The target is rubrerythrin from Deferribacterales, or possibly one domain of it: MEATVVEALKEAAQKEQLTYDFYEKLLSLVSELSAKKIIQELMDTKQRFKKDIEDSIMCGCLDKLGLDSTCKLRDLGIGKTGHSEVVKPDLNVQELLLIAIRHEDTSMKFYEKMAEKFAGSEAGEAFTRLAYDVACHKKDIQYIYDDIVNIEN

The starting design is a 68-residue minibinder: MNYAERLSPEDRRFVRRVLKRMRAAGHSQQDLVDAAKILYLIFAIEEELSEDEARAFLLQFLGEPDDQ

Structure prediction before any mutation:
């Protein structure tokens, strides 16, 4: 694996860790149970991304990177319950999801830039899969957000 | 440089609310700086702040007098 690819993967892992840490900080701003579950699932997803990237660096292989779908957030039923009827002065579920949507968009754009940088290589394909995986994750968050907005009318 | 002016008034209120709540929850100064970097990135569209720039951005929200 080329040194420039390793450096890009290390930067990606660091960004995933920073995102994990940010979501962990947001837990302190949320009191509602369904919002806490959403943040925890976001954190678990970012931890998995980081681990997959670190494993790819360790093995010197790219073939499995970005194959683990993040489109499972809705399958866990977190947003479907609608248990967030209590509005407090804390960060509410809508504000949390908007933050998450916007932040995942920046992550997706980072992976898209890396896919362009390494276009035509196995690394470019791996970064493309990661960008798609983040886009799926963002899409799931967007679906949950839209459901909550429709309930509130 | 006044990084906060790059954000809309609505986005500034949101950033201020998050950062003030994090401070009230007992987060360290470094936690607040790290959060400021991400909040700026989200709202100022893909510009990453250095450590010193993030401290300046954070100060624009938390350098004000405390709430009553």
């Amino acid at each position: 694996m080329e040194a420039t690819v390793v450096e890009a993967l290390k930067e990606a892992a660091q960004k995933e860790q920073l995102t994990y840490d940010f979501y962990e900080k947001l837990l302190s701003l949320v009191s509602e149970l369904s919002a806490k579950k959403i943040i925890q699932e976001l954190m678990d997803t970012k931890q998995r991304f980081k681990k997959d990237i670190e494993d790819s660096i360790m093995c010197g292989c790219l073939d499995k990177l970005g194959l683990d779908s993040t489109c499972k957030l809705r399958d866990l039923g977190i947003g479907k319950t609608g248990h967030s009827e209590v509005v407090k002065p804390d960060l509410n579920v809508q504000e949390l999801l908007l933050i998450a949507i916007r932040h995942e968009d920046t992550s997706m754009k980072f992976y898209e830039k890396m896919a362009e940088k390494f276009a035509g290589s196995e690394a470019g394909e791996a970064f493309t899969r990661l960008a798609y995986d983040v886009a799926c994750h963002k899409k799931d968050i967007q679906y949950i957000y839209d459901d909550i907005v429709n309930i509130e009318n | 440089m006044n990084y906060a002016e790059r954000l809309s008034p609505e986005d500034r209120r949101f950033v201020r609310r998050v950062l003030k709540r994090m401070r009230a929850a007992g987060h360290s100064q470094q936690d607040l700086v790290d959060a400021a970097k991400i909040l700026y990135l989200i709202f100022a569209i893909e510009e990453e702040l250095s450590e010193d720039e993030a401290r300046a951005f954070l100060l624009q929200f938390l350098g004000e007098p405390d709430d009553q």

The site is mostly helical. One stretch of the target runs from K15 to L29, another from E95 to T106, and a loop contributes P89, D90 and L91. Every structure and outcome here is a computed prediction, and nothing has been measured in an assay. Each trial mutates the best design so far, which we call the parent.

We begin with R17Y in the binder's first helix and E46D in a loop. The starting design has no reliable pose, so neither old residue has known partners. The ranking hardly moves. The pose remains uncertain, and we keep the original parent.

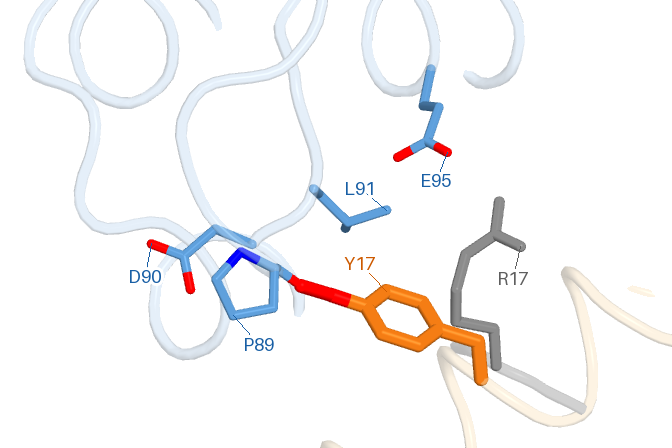
R17Y near the target's P89, D90, L91 and E95, with the old side chain gray, the new one orange and target residues blue. These views use one predicted model apiece and draw its polar contacts as dashes; the discussion ignores those that don't recur across predictions.

Next come F14L and R17K, both in the first helix and both still without known partners. This design ranks better and becomes the parent. A pose emerges: L14 lies against the target's E95 and I99, while K17 rests on L91, forms a salt bridge with E95 and hydrogen-bonds to the D90 backbone. Either mutation, or both, may help seat the helix.

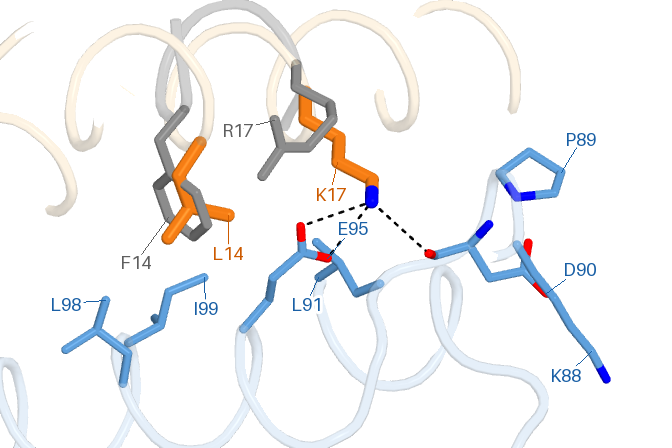
F14L and R17K with the target's D90, L91, E95 and I99.

Now L41Y, in the second helix, where the leucine only grazes the target's T106. Predicted binding is stronger, and we keep the tyrosine. Its ring packs on T106, probably closing a gap, although the binder's I38 loses contact with the target's H103.

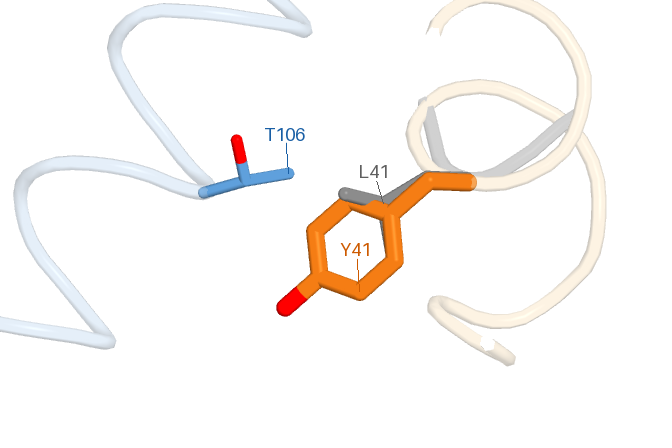
L41Y beside the target's T106.

The next trial combines V18M, M22W and I38H. V18 brushes the target's L26, L29, L91 and I99, M22 leans on K25 and L29, and I38 on F22. The design ranks far worse. Yet all three new residues find more contact: M18 with the target's L26 and I99, W22 with F22, K25, L26 and L29, and H38 with L18, F22 and H103. The binder's H27 and D31 both leave K25, so the helices may have shifted, but we cannot blame any one mutation.

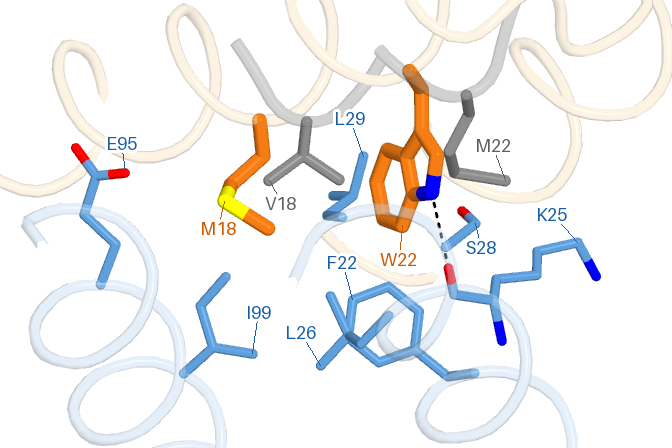
M22W and V18M among the target's F22, K25, L26, L29 and I99.

Consider I45D in a loop and L59E in the third helix, where neither old residue touches the target consistently. The pair ranks better and is carried forward. D45 forms a salt bridge with the target's K109, the binder's F43 gains I99, and its E46 moves away from the like-charged D105. E59 makes no lasting contact. Better charge matching is a plausible reason, though the mutations are not tested separately.

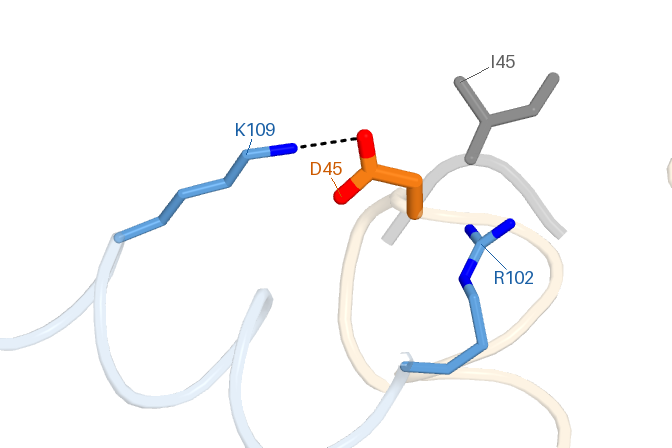
I45D with the target's R102 and K109.

Then we have K17R, M22F and D31E. K17 holds the target's D90, L91 and E95, M22 touches K25 and L29, and D31 touches K25. Predicted binding is much weaker. R17 keeps only E95, the phenylalanine adds the target's F22 and L26, and E31 stays on K25. Salt bridges from the binder's D45 to K109 and E48 to K15 disappear. Those losses may matter, but their cause is unresolved.

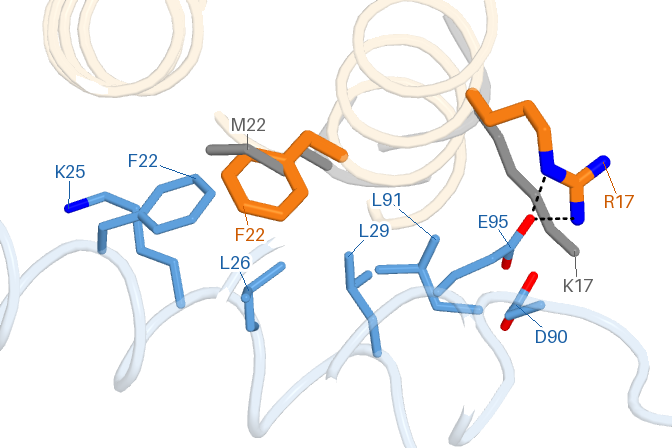
K17R and M22F with the target's F22, K25, L26, D90, L91 and E95.

We turn to I38M and F61M. I38 sits on the target's F22, while F61, in the third helix, has no stable partner. The result ranks better, giving us a new parent. M38 spans the target's L18, F22 and H103, and M61 remains uninvolved. Methionine's flexible reach is the likelier explanation, though an indirect effect of F61M is possible.

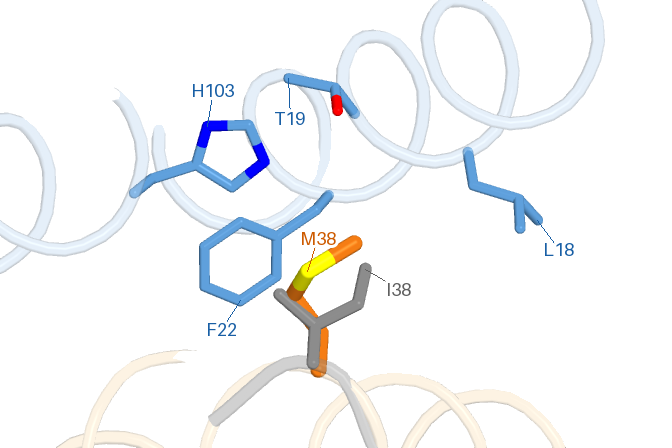
I38M with the target's L18, T19, F22 and H103.

Here is M22Y alone, replacing the methionine that lies on the target's K25 and L29. The ranking falls sharply. Tyrosine adds packing on L26 and a hydrogen bond to its backbone, but the binder's K17 and R21 lose their polar links to D90, and its I42 leaves R102. Accommodating the hydroxyl may pull the binder out of position.

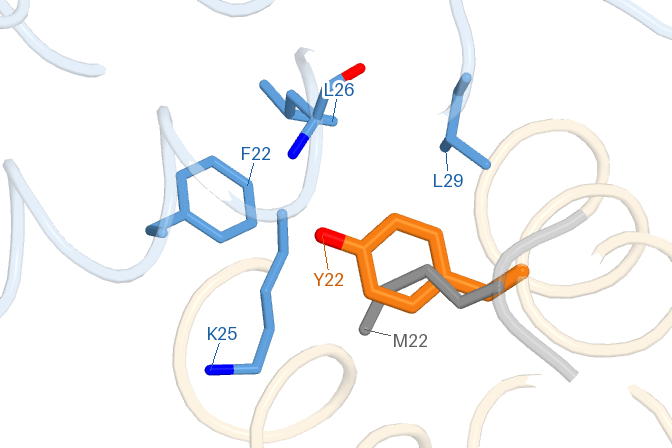
M22Y with the target's F22, K25, L26 and L29.

Take M38L with D45K. M38 covers the target's L18, F22 and H103, and D45 by now only skims K109. This one ranks worse. L38 no longer reaches L18, K45 finds no steady partner, and the binder's E46 pairs with K109 but also approaches D105. Shorter reach or poorer charge matching could be responsible.

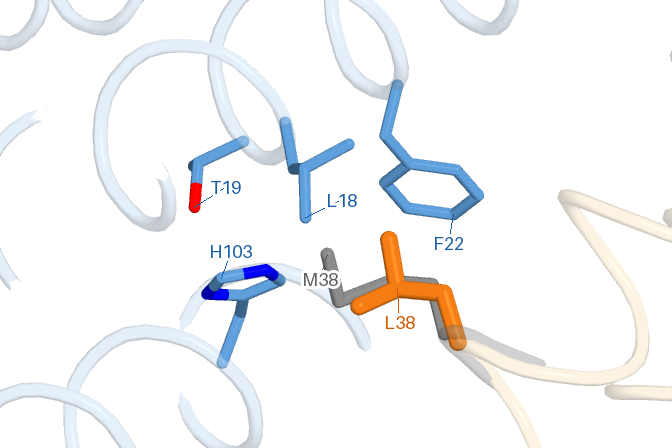
M38L with the target's L18, T19, F22 and H103.

K17R returns, now with the loop mutation H27F. K17 contacts the target's P89, D90, L91 and E95, while H27 packs on K25 and hydrogen-bonds to S28. Predicted binding is essentially unchanged, so the parent stays. R17 again keeps only E95, and F27 only K25. New contacts, including a salt bridge from the binder's E46 to the target's K113, may compensate.

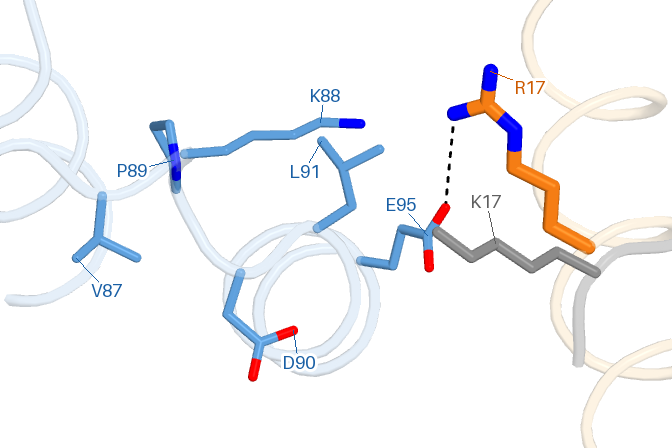
K17R with the target's P89, D90, L91 and E95.

A35G removes a methyl group in the second helix that scarcely touches the target's F22. The design ranks worse. Glycine has the same marginal contact, so the interface offers no explanation; its tendency to destabilize helices might.

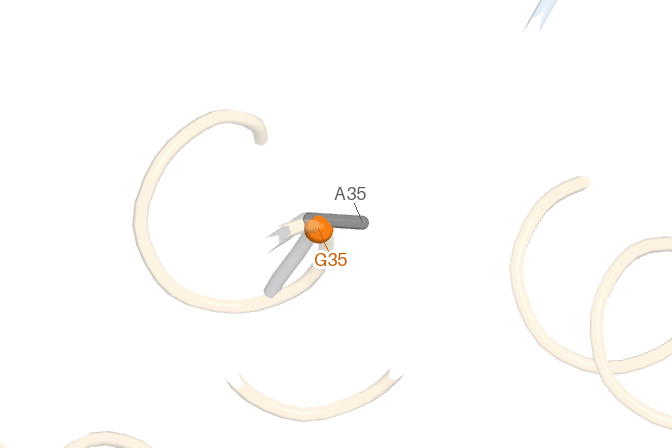
A35G, with no target residue close enough to be drawn.

Staying in that helix, we try D31T and Y41E, whose old side chains rest on the target's K25 and T106 respectively. Predicted binding is weaker. Both new residues keep those partners, so the contacts say little. Losing an acid beside K25, or a broad ring over T106, could account for it.

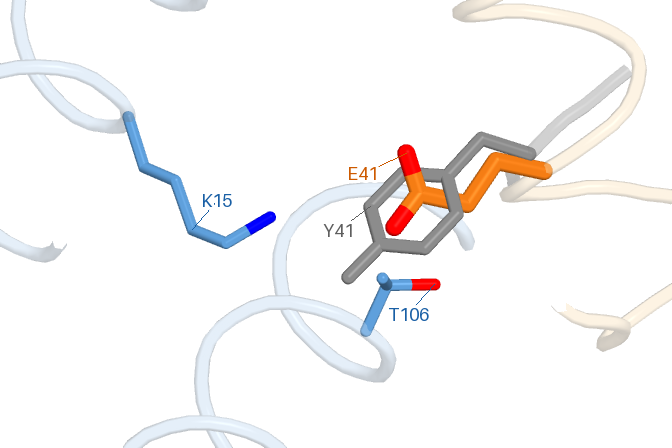
Y41E with the target's K15 and T106.

Now R21K, H27Y and I42D together. R21 packs on the target's L29 and forms a salt bridge with D90, H27 holds K25 and S28, and I42 lies on R102 and H103. The combination ranks better and takes over as parent. K21 trades its salt bridge for packing on L91 and a hydrogen bond to the P89 backbone, and Y27 keeps histidine's contacts. D42 hydrogen-bonds to H103 and T106, and through its backbone to R102. That polar network is an attractive explanation, but the three mutations share the credit.

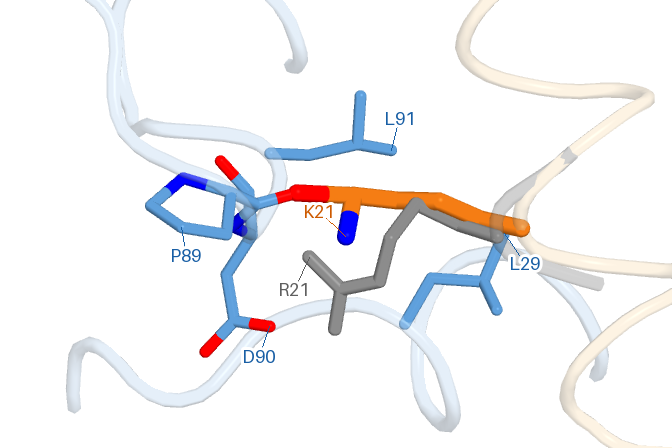
R21K with the target's L29, P89, D90 and L91.

With M22D we replace a methionine that now packs only on the target's K25. Predicted binding drops steeply. Aspartate hardly reaches K25 or L29, and a short, charged side chain probably suits this leucine-lined patch poorly, despite the nearby lysine.

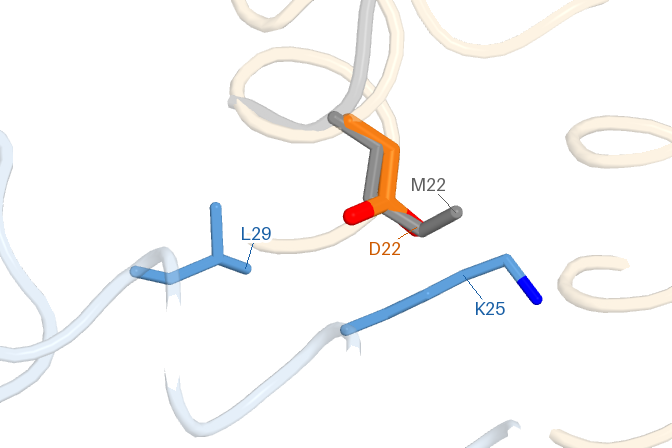
M22D with the target's K25 and L29.

Next are D11E and K21E, in the first helix. D11 forms a salt bridge with the target's R102, and K21 contacts L29, P89, D90 and L91. The ranking stays about level, and the parent stands. E11 preserves the bridge, while E21 packs on L29, P89 and D90 without the hydrogen bond. Packing may matter more than charge at position 21.

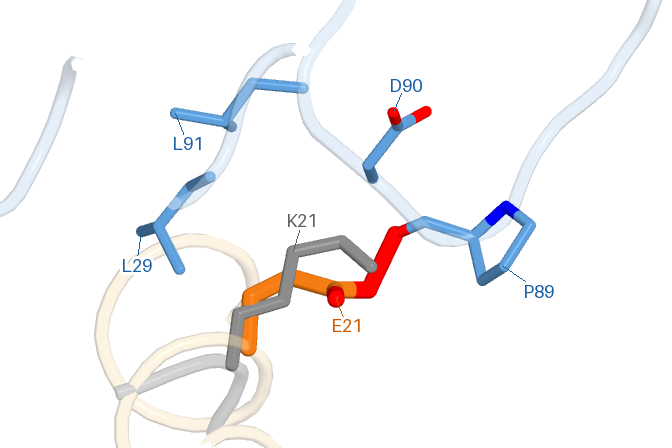
K21E with the target's L29, P89, D90 and L91.

We also try M22F by itself, again replacing the methionine on the target's K25. It makes no real difference to the ranking and is not kept. The ring reaches the target's F22, K25, L26 and L29, so extra contact alone brings no gain. Since this parent tolerates phenylalanine, size alone is unlikely to explain tyrosine's cost, though the parents differ.

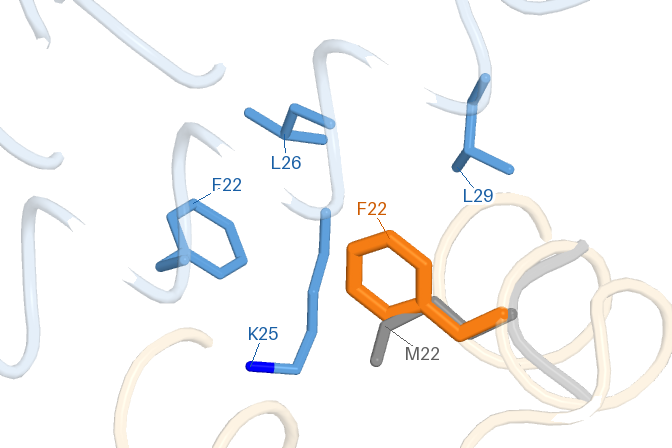
M22F with the target's F22, K25, L26 and L29.

The best design is therefore the parent produced by R21K, H27Y and I42D, which also carries F14L, R17K, L41Y, I45D, L59E, I38M and F61M. It ranks far better than the start and has a confidently predicted interface: MNYAERLSPEDRRLVRKVLKKMRAAGYSQQDLVDAAKMLYYDFADEEELSEDEARAFLEQMLGEPDDQ

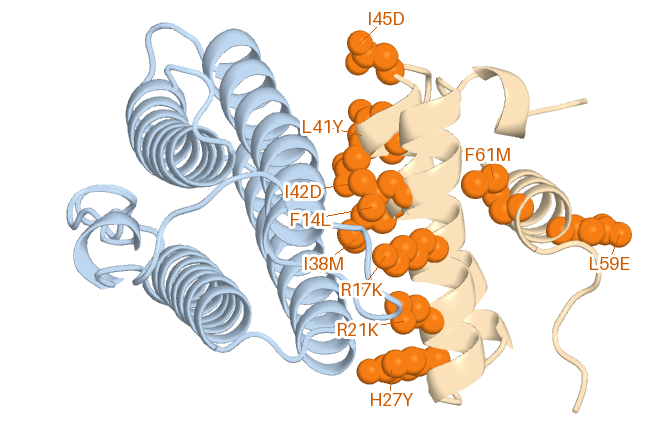
The final complex, with the target pale blue, the binder pale orange and side chains that differ from the start as orange spheres.

So what does this target want? In the binder's first helix, the predictions favor leucine at 14 against the target's E95, L98 and I99, lysine at 17 beside L91 and E95, and an acid at 11 facing R102. Position 21 appears flexible about charge. Position 22 favors a nonpolar side chain, methionine or phenylalanine, by the target's K25, which the binder's Y27 and D31 also touch.

In the second helix, they favor methionine at 38 across the target's L18, F22 and H103, tyrosine at 41 on T106, and aspartate at 42 by R102, H103 and T106, with the binder's F43 packing on I99. Of these substitutions, only tyrosine at 41 shows its benefit in isolation.

The clearest things to avoid are tyrosine or aspartate at 22 and glycine at 35. The predictions also lean against tryptophan at 22, histidine or leucine at 38, glutamate at 41, lysine at 45 and replacing D31, though each of those is seen only alongside other mutations.